Editing a minibinder against a nucleotidyltransferase domain

A tryptophan, with valines, leucines and aspartates for neighbours, marks the binding site on our target, a nucleotidyltransferase domain-containing protein from Candidatus Accumulibacter. Every structure and every change in binding here is computed, not measured.

Target sequence: MFGHEQSRWDELLQVLRDTFQTNKDIHAAWYYGSVARGEDEPHSDLDIAVIAPDGRVDETVESVRQALREVEDRLYLSCSVVGLSPSDVARLSGGDDWWQNMARDAKILKGVGPEPYAAKLIRQSTKT

Starting binder, 76 residues: SLARLKRDARRLAASPEFREAMAENPGLKAGFESLERLLGENYSRSFVEYRLRSFFRRVRRSVPRLRDVFLRIVAA

Predicted complex (target, then binder):
């Protein structure tokens, strides 16, 4: 019977944290959605957002997906990875419904959370 | 593939069936308006593709007649 147990989620999350710490292109990473809310079902994906430099998002997402294949296969779990650049975050913060829902649930895998990250980007783009 | 997804979205949006569905389904309409705003900005290619695919899944699941329209658009 496939499903997830708390210990398998904990192991996947630890592998993710370790994987992301060694990837210099990942500025921040979060998990969100039903697993983060504790409302996951037997077939739920782990929803993951990774932040990578402008112009490197696509290759970073593919690298992450490739790095996760072994643990997904071993634990019978599935990850849904979406990538954003700092420019994407700056545009999404402040009103986008998807961002608001993701940021509300988010838990940290690397860096700071979604709202502090967005605030830092906006501060950096503004002259004083 | 992003150009193809954008083309498919424009053709769906132009269809009478889609306009009728939006009139009957406020959630679908709100989702489409959010997508339109996203397409008018300079988001990364990966994120735009993710959001377009998510919207198309909603279309296929929500309204049976839109599923057939969408499948014809994709096949063209």
């Amino acid at each position: 019977m496939f499903g997830h147990e708390q210990s398998r989620w904990d192991e996947l999350l630890q592998v993710l944290r370790d994987t992301f710490q060694t990837n210099k292109d990942i500025h921040a990473a979060w998990y969100y959605g039903s697993v983060a809310r504790g409302e996951d079902e037997p077939h739920s994906d782990l929803d993951i957002a990774v932040i990578a430099p402008d112009g490197r998002v696509d290759e970073t997402v593919e690298s992450v997906r490739q790095a996760l294949r072994e643990v997904e296969d071993r634990l019978y779990l599935s990850c849904s990875v979406v990538g954003l650049s700092p420019s994407d975050v700056a545009r999404l913060s402040g009103g986008d419904d998807w961002w608001q829902n993701m940021a509300r649930d988010a838990k940290i895998l690397k860096g700071v959370g979604p709202e502090p990250y967005a605030a830092k980007l906006i501060r950096q783009s503004t002259k004083t | 593939s992003l150009a193809r997804l954008k083309r498919d979205a424009r053709r769906l949006a132009a269809s009478p069936e889609f306009r009728e569905a939006m009139a009957e389904n406020p959630g679908l309409k709100a989702g489409f308006e959010s997508l339109e705003r996203l397409l008018g900005e300079n988001y990364s290619r990966s994120f735009v593709e993710y959001r377009l695919r998510s919207f198309f899944r909603r279309v296929r699941r929500s309204v049976p007649r839109l599923r057939d329209v969408f499948l014809r658009i994709v096949a063209a």

The binder meets the site, including that tryptophan, W98, through a loop (residues 42 to 44) and the fourth helix, which follows it. Each variant is compared with the template, the best design so far, and its edits carry forward only if it becomes the template.

1. Problem: In the binder's fourth helix, the S46 backbone hydrogen-bonds to target D58, Y50 lies against target V82 and W98, and R51 pairs with target D96 while leaning on W98. What happens to predicted affinity with S46V/Y50G/R51E? Solution: It falls sharply, and no reliable complex emerges. Glycine removes an aromatic ring and glutamate would face an aspartate, so either could be responsible.

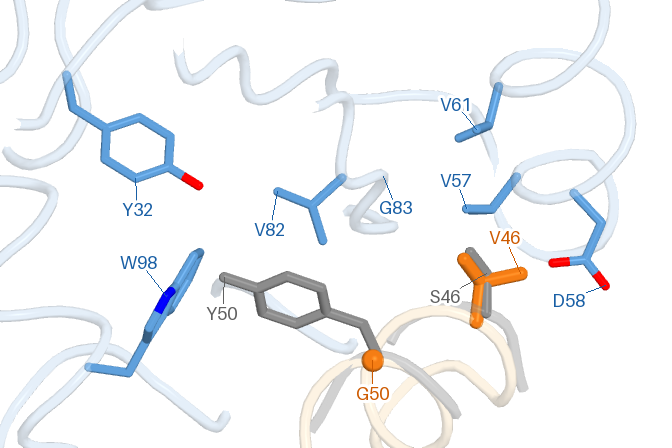
S46V and Y50G on the earlier pose near target D58, V82 and W98, with old side chains gray, new ones orange and target residues blue. Only one of the repeated predictions is pictured each time, with dashes for its possible hydrogen bonds; only those that persist from model to model count as bonds in the text.

2. Problem: Binder loop residue Y43 rests on target D88, R91 and L92, S46 has its backbone bond to D58, and S54 has no lasting contact. Say whether Y43F/S46Q/S54Q raises predicted binding. Solution: It does, and this becomes the template. F43 keeps the same partners, while Q54 only grazes W98. Q46 adds packing against target V61 and V82 and hydrogen bonds to the backbone of V81 and G83. That longer polar reach may explain the gain, though no edit is isolated.

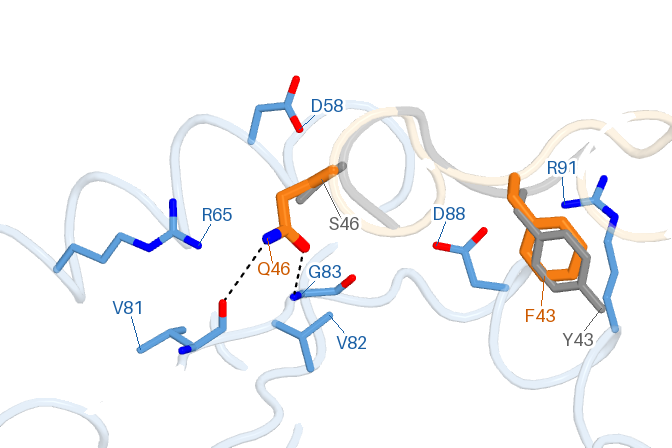
S46Q and Y43F with target D58, V81, G83, D88 and R91.

3. Problem: Binder R45 brushes target D58, Q46 bonds to the target's backbone, and F47 nestles among target V82, L84, L92 and W98. Does R45K/Q46F/F47W weaken the modelled interaction? Solution: Yes, severely, leaving no dependable pose. Phenylalanine cannot make glutamine's side-chain hydrogen bonds, and tryptophan may be too bulky at 47.

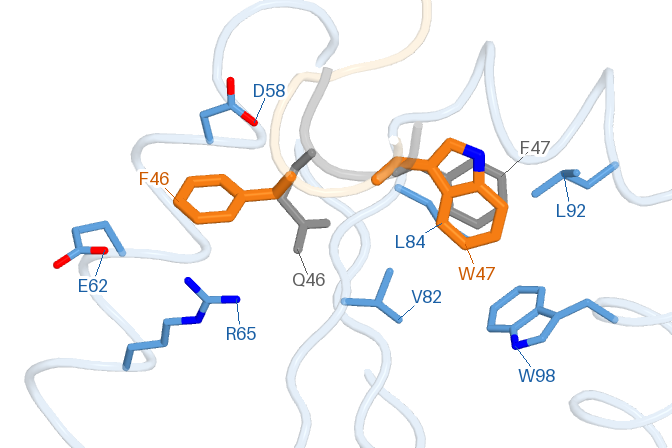
Q46F and F47W with target D58, V82, L84, L92 and W98.

4. Problem: The backbone of binder N42 bonds to target R91, F47 covers the hydrophobic patch, and R51 pairs with target D96. Might N42Y/F47N/R51Y be expected to bind more poorly? Solution: Yes, far poorer binding is expected, and the binder's placement is uncertain. A polar amide on a greasy surface and a lost salt bridge are both plausible costs.

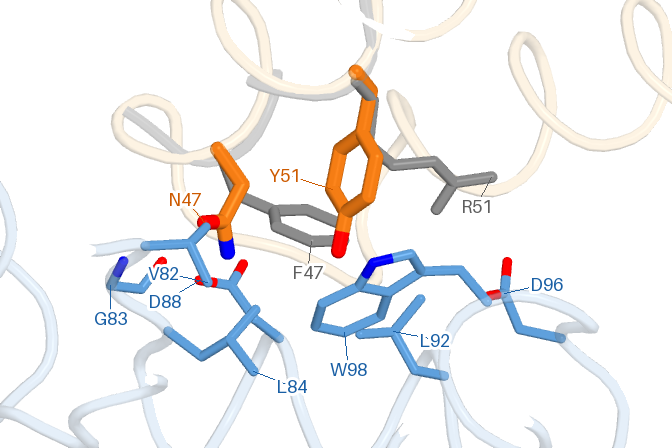
R51Y and F47N on the earlier pose, near target L84, L92, D96 and W98.

5. Problem: Binder N42 bonds to target R91, Q46 reaches target V81 and G83, and Y50 hydrogen-bonds to target Y32 and W98. Does N42E/Q46R/Y50E represent an improvement in predicted binding? Solution: No, a regression, and the pose shifts. E42 keeps the backbone bond, R46 pairs with target E62, and E50 and Q54 bond to target S80. However, binder S44 loses target V57 and D88, and position 50 leaves W98. The new polar contacts apparently fail to repay those losses.

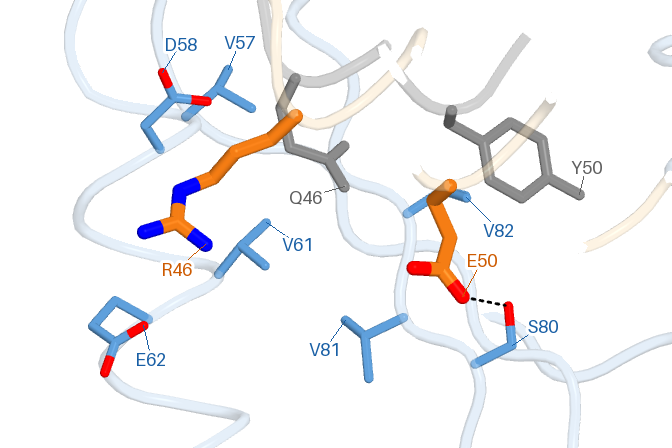
Q46R and Y50E with target D58, E62, S80 and V82.

6. Problem: Binder F43 sits against target D88, R91 and L92, while Y50 and R51 both lean on target W98. Suppose someone swapped in F43Y/Y50T/R51F. Would that be an upgrade? Solution: No, a steep predicted downgrade, with no credible complex. The starting binder accommodates tyrosine at 43, so suspicion falls on losing the ring at 50 and the charge at 51.

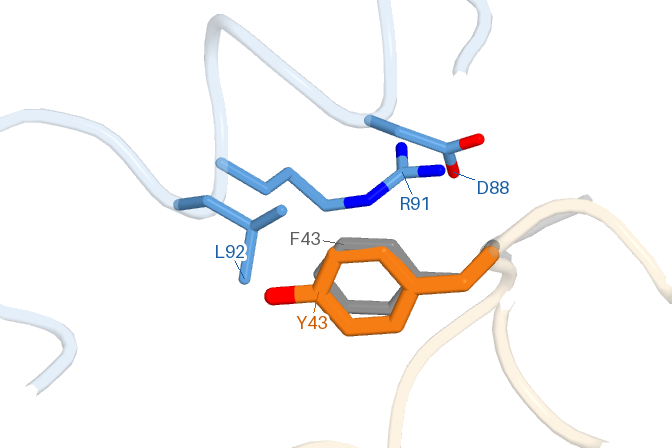
F43Y with target D88, R91 and L92.

7. Problem: Binder Q46 bonds to the backbone of target V81 and G83, and R51 bridges to target D96. What happens to computed affinity with Q46K/R51S? Solution: It plunges, and the binder finds no convincing position. Lysine lacks glutamine's ability to both donate and accept hydrogen bonds, and serine cannot form a salt bridge. Simply having a positive charge somewhere on this helix seems insufficient.

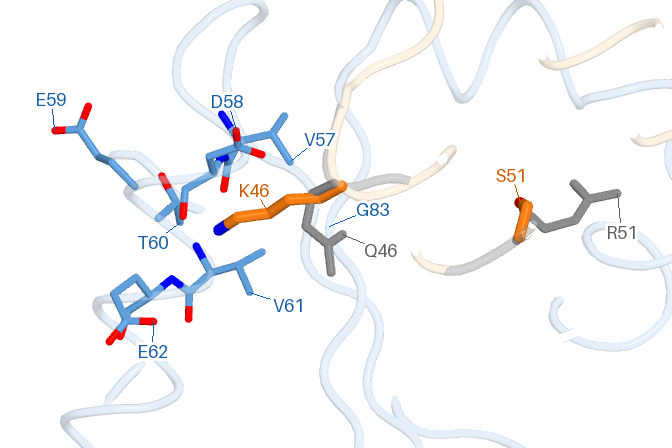
Q46K and R51S on the earlier pose, with target D58, V61, E62 and G83.

8. Problem: Binder loop residue S44 touches target V57 and hydrogen-bonds to D88, while F47 spans target V82, L84, L92 and W98. Say whether S44R/F47I raises predicted binding. Solution: It does, giving a new template. R44 keeps V57, forms salt bridges with target D58 and D88, and bonds to the G83 backbone. I47 reaches only L84 and D88. Elsewhere, binder S34 meets target D97 and binder R57 pairs with target D47, while Q46 loosens and F43 leaves D88. An arginine between aspartates probably outweighs the thinner packing, although the edits come together.

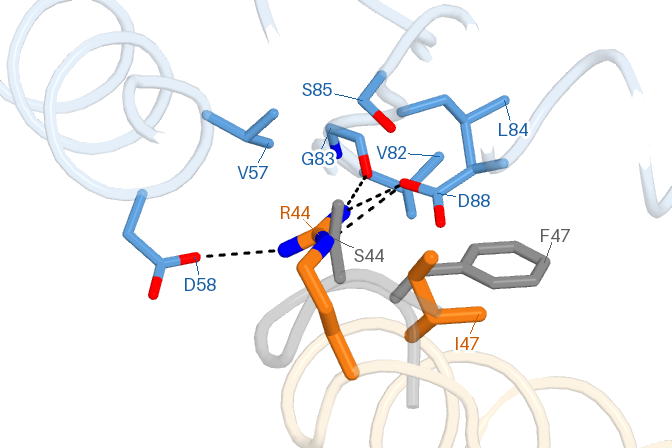
S44R and F47I with target V57, D58, G83, L84 and D88.

9. Problem: Binder S15, in a loop, and L28, in the third helix, make no lasting target contact, while G31 skims target D97. Does S15E/L28I/G31E weaken the modelled interaction? Solution: Yes, it does. The edited residues gain no contacts. Binder Q46 and Y50 gain some, but binder R58 loses its salt bridge to target D97. E31 may bring unwelcome negative charge near that aspartate, though the contacts leave the cause unsettled.

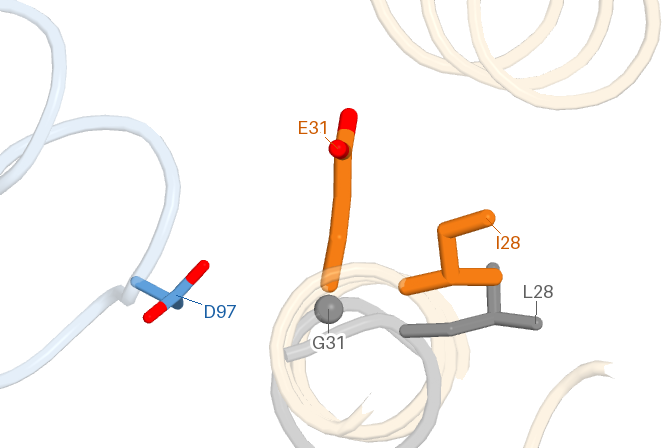
G31E and L28I with target D97.

10. Problem: Binder loop residue E41 lightly touches target R91, and Q46 now only brushes target D58, R65 and the stretch from V81 to G83. Might E41K/Q46I be expected to bind more poorly? Solution: Yes, much more poorly, with no trustworthy pose. Such faint contacts hardly explain so large a drop. Lysine might repel R91, and branched, nonpolar isoleucine might fit badly beside the target's polar backbone.

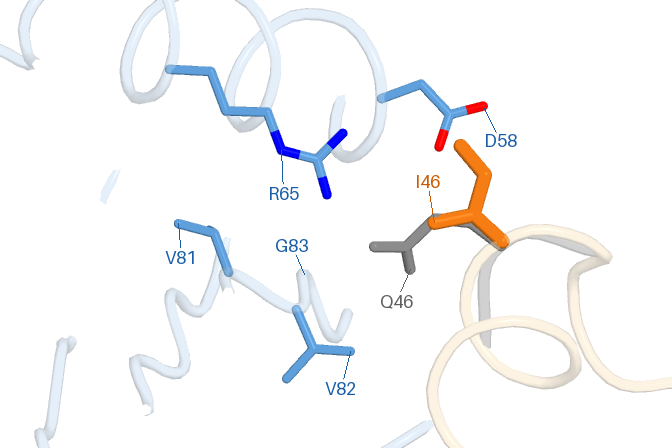
Q46I on the earlier pose, near target D58, R65, V81, V82 and G83.

11. Problem: Binder F43 rests on target R91 and L92, Q46 hovers by target D58 and R65, and Q54 grazes target D47 and S80. Does F43Y/Q46R/Q54S represent an improvement in predicted binding? Solution: No, a major regression, without a settled complex. Y43 and S54 both occur in the starting binder, which casts suspicion on R46. It also features in variant 5, and here it might crowd binder R44 or repel target R65.

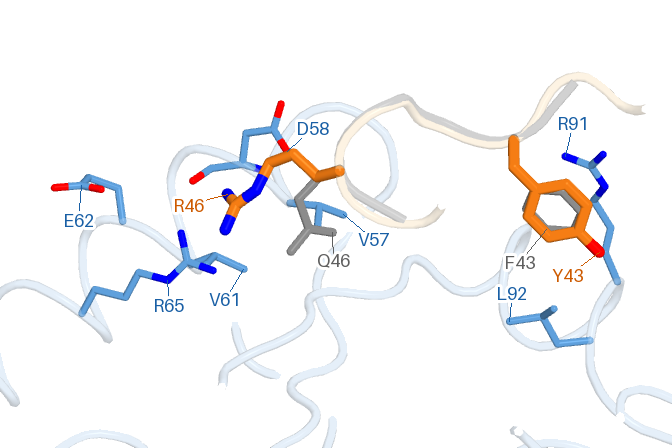
F43Y and Q46R on the earlier pose, near target D58, R65, R91 and L92.

12. Problem: Binder A30, in the third helix, skims target D97, while Q46 and Q54 lightly touch the target's strands. Suppose someone swapped in A30G/Q46M/Q54K. Would that be an upgrade? Solution: No, the prediction is a large downgrade, with no reliable placement. The old contacts offer little explanation. Glycine may loosen the helix, and methionine matches glutamine's length without its hydrogen bonding.

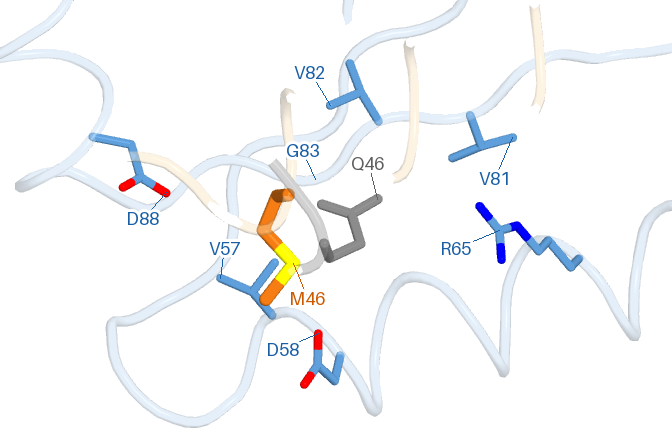
Q46M with target D58, R65, V81, V82 and G83.

13. Problem: Binder E41 brushes target R91, R44 bridges target D58 and D88, and I47 lies against target L84 and D88. What happens to predicted affinity with E41W/R44N/I47K? Solution: It falls steeply, and the pose becomes uncertain. Asparagine is too short and too neutral to copy arginine's bridges, while lysine would bring charge onto the hydrophobic patch. Either could do the damage.

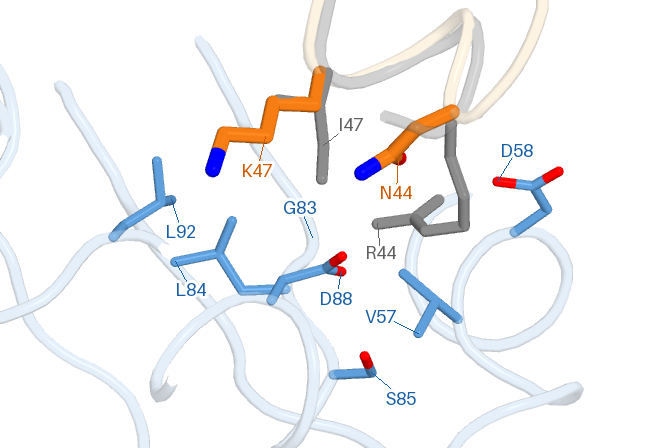
I47K and R44N on the earlier pose, near target D58, L84, D88 and L92.

14. Problem: Binder L38, in the third helix, grazes target L92, Q46 lies near target D58, and R51 holds target D96 and W98. Say whether L38F/Q46E/R51P raises predicted binding. Solution: It doesn't; it lowers it greatly, and no convincing complex forms. Proline removes the salt bridge and probably disrupts the helix, while glutamate may be repelled by D58.

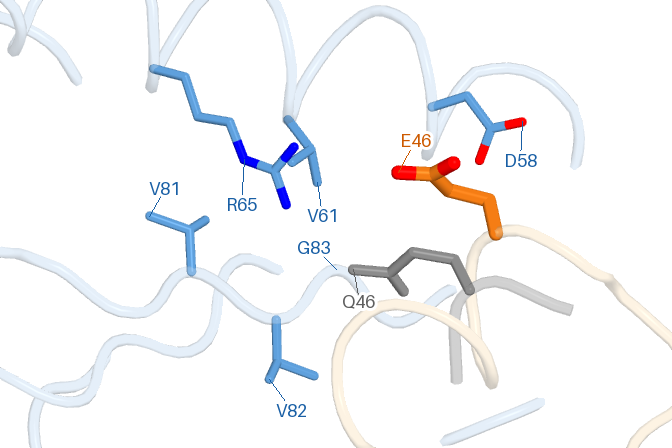
Q46E with target D58, R65, V82 and G83.

15. Problem: Binder F43 rests on target R91 and L92, I47 touches target L84 and D88, and binder R57, in the fourth helix, pairs with target D45 and D47. Does F43H/I47V/R57W weaken the modelled interaction? Solution: Yes, drastically, and the binder docks differently. H43 meets target R69 and D73, V47 meets target D73 and Y76, and W57 lies on the target's E41, H43 and S44. Reduced hydrophobic packing and lost salt bridges may together release the original site.

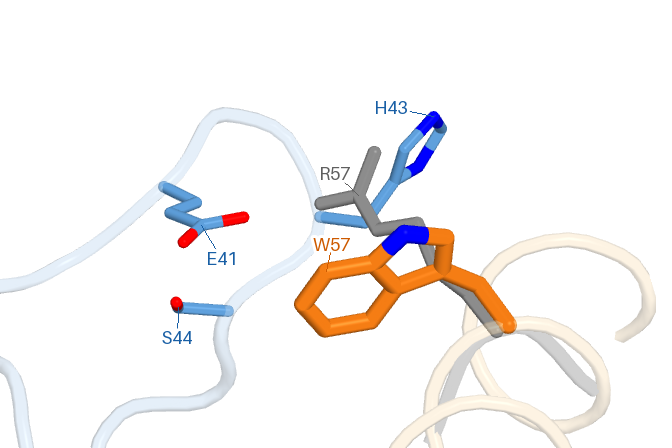
R57W with target E41, H43 and S44, the old binder laid onto the new pose.

16. Problem: Binder I47 touches target L84 and D88, while D8 and V69, in the first and fifth helices, have no lasting target contact. Might D8A/I47F/V69L be expected to bind more poorly? Solution: No; it should bind better, and it becomes the template. F47 again spans target V82, L84, L92 and W98, F43 regains D88, and Y50 hydrogen-bonds to W98. The restored ring is the likeliest cause, although A8 and L69, still without target contacts, could help the fold.

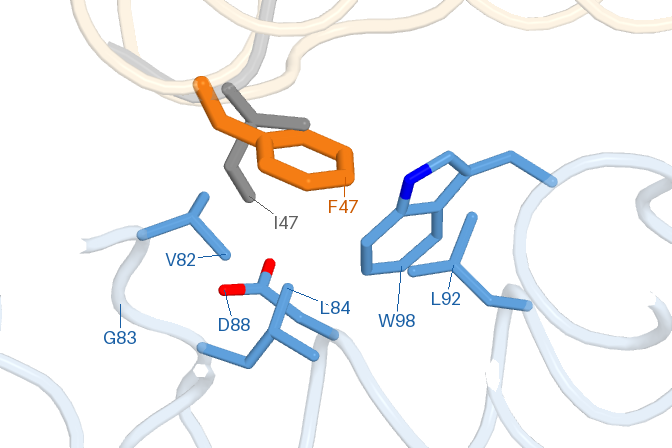
I47F with target V82, L84, L92 and W98.

Variant 16 is the best design overall, with a confidently modelled interface and far better predicted binding than the start. It carries D8A/Y43F/S44R/S46Q/S54Q/V69L.

Final binder: SLARLKRAARRLAASPEFREAMAENPGLKAGFESLERLLGENFRRQFVEYRLRQFFRRVRRSVPRLRDLFLRIVAA

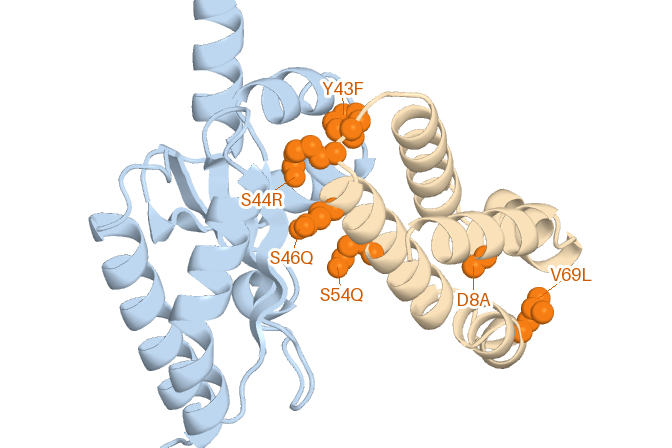
The final complex, with the target pale blue, the binder pale orange and side chains that differ from the start as orange spheres.

The predictions favor an aromatic centre bordered by arginines. At binder position 47, phenylalanine covers target V82, L84, L92 and W98, whereas isoleucine is tolerated but covers less. Y50 supplies a ring for V82 and W98 and hydrogen bonds to target Y32 and W98, and F43 lies against target D88, R91 and L92. Around them, binder R44 pairs with target D58 and D88, binder R51 with target D96, binder R57 with target D47, and binder R58 with target D97. Binder E41 answers target R91, and binder S34 bonds to the D97 backbone. Position 46 does best with neutral, polar glutamine, although in the final model it only rests against target D58.

The predictions disfavor variants that replace Y50 or R51, remove the arginine at 44 or 57, put polar or oversized side chains at 47, place charged or hydrophobic ones at 46, or add acid near target D97. Because every variant combines edits, these preferences remain inferences about individual positions.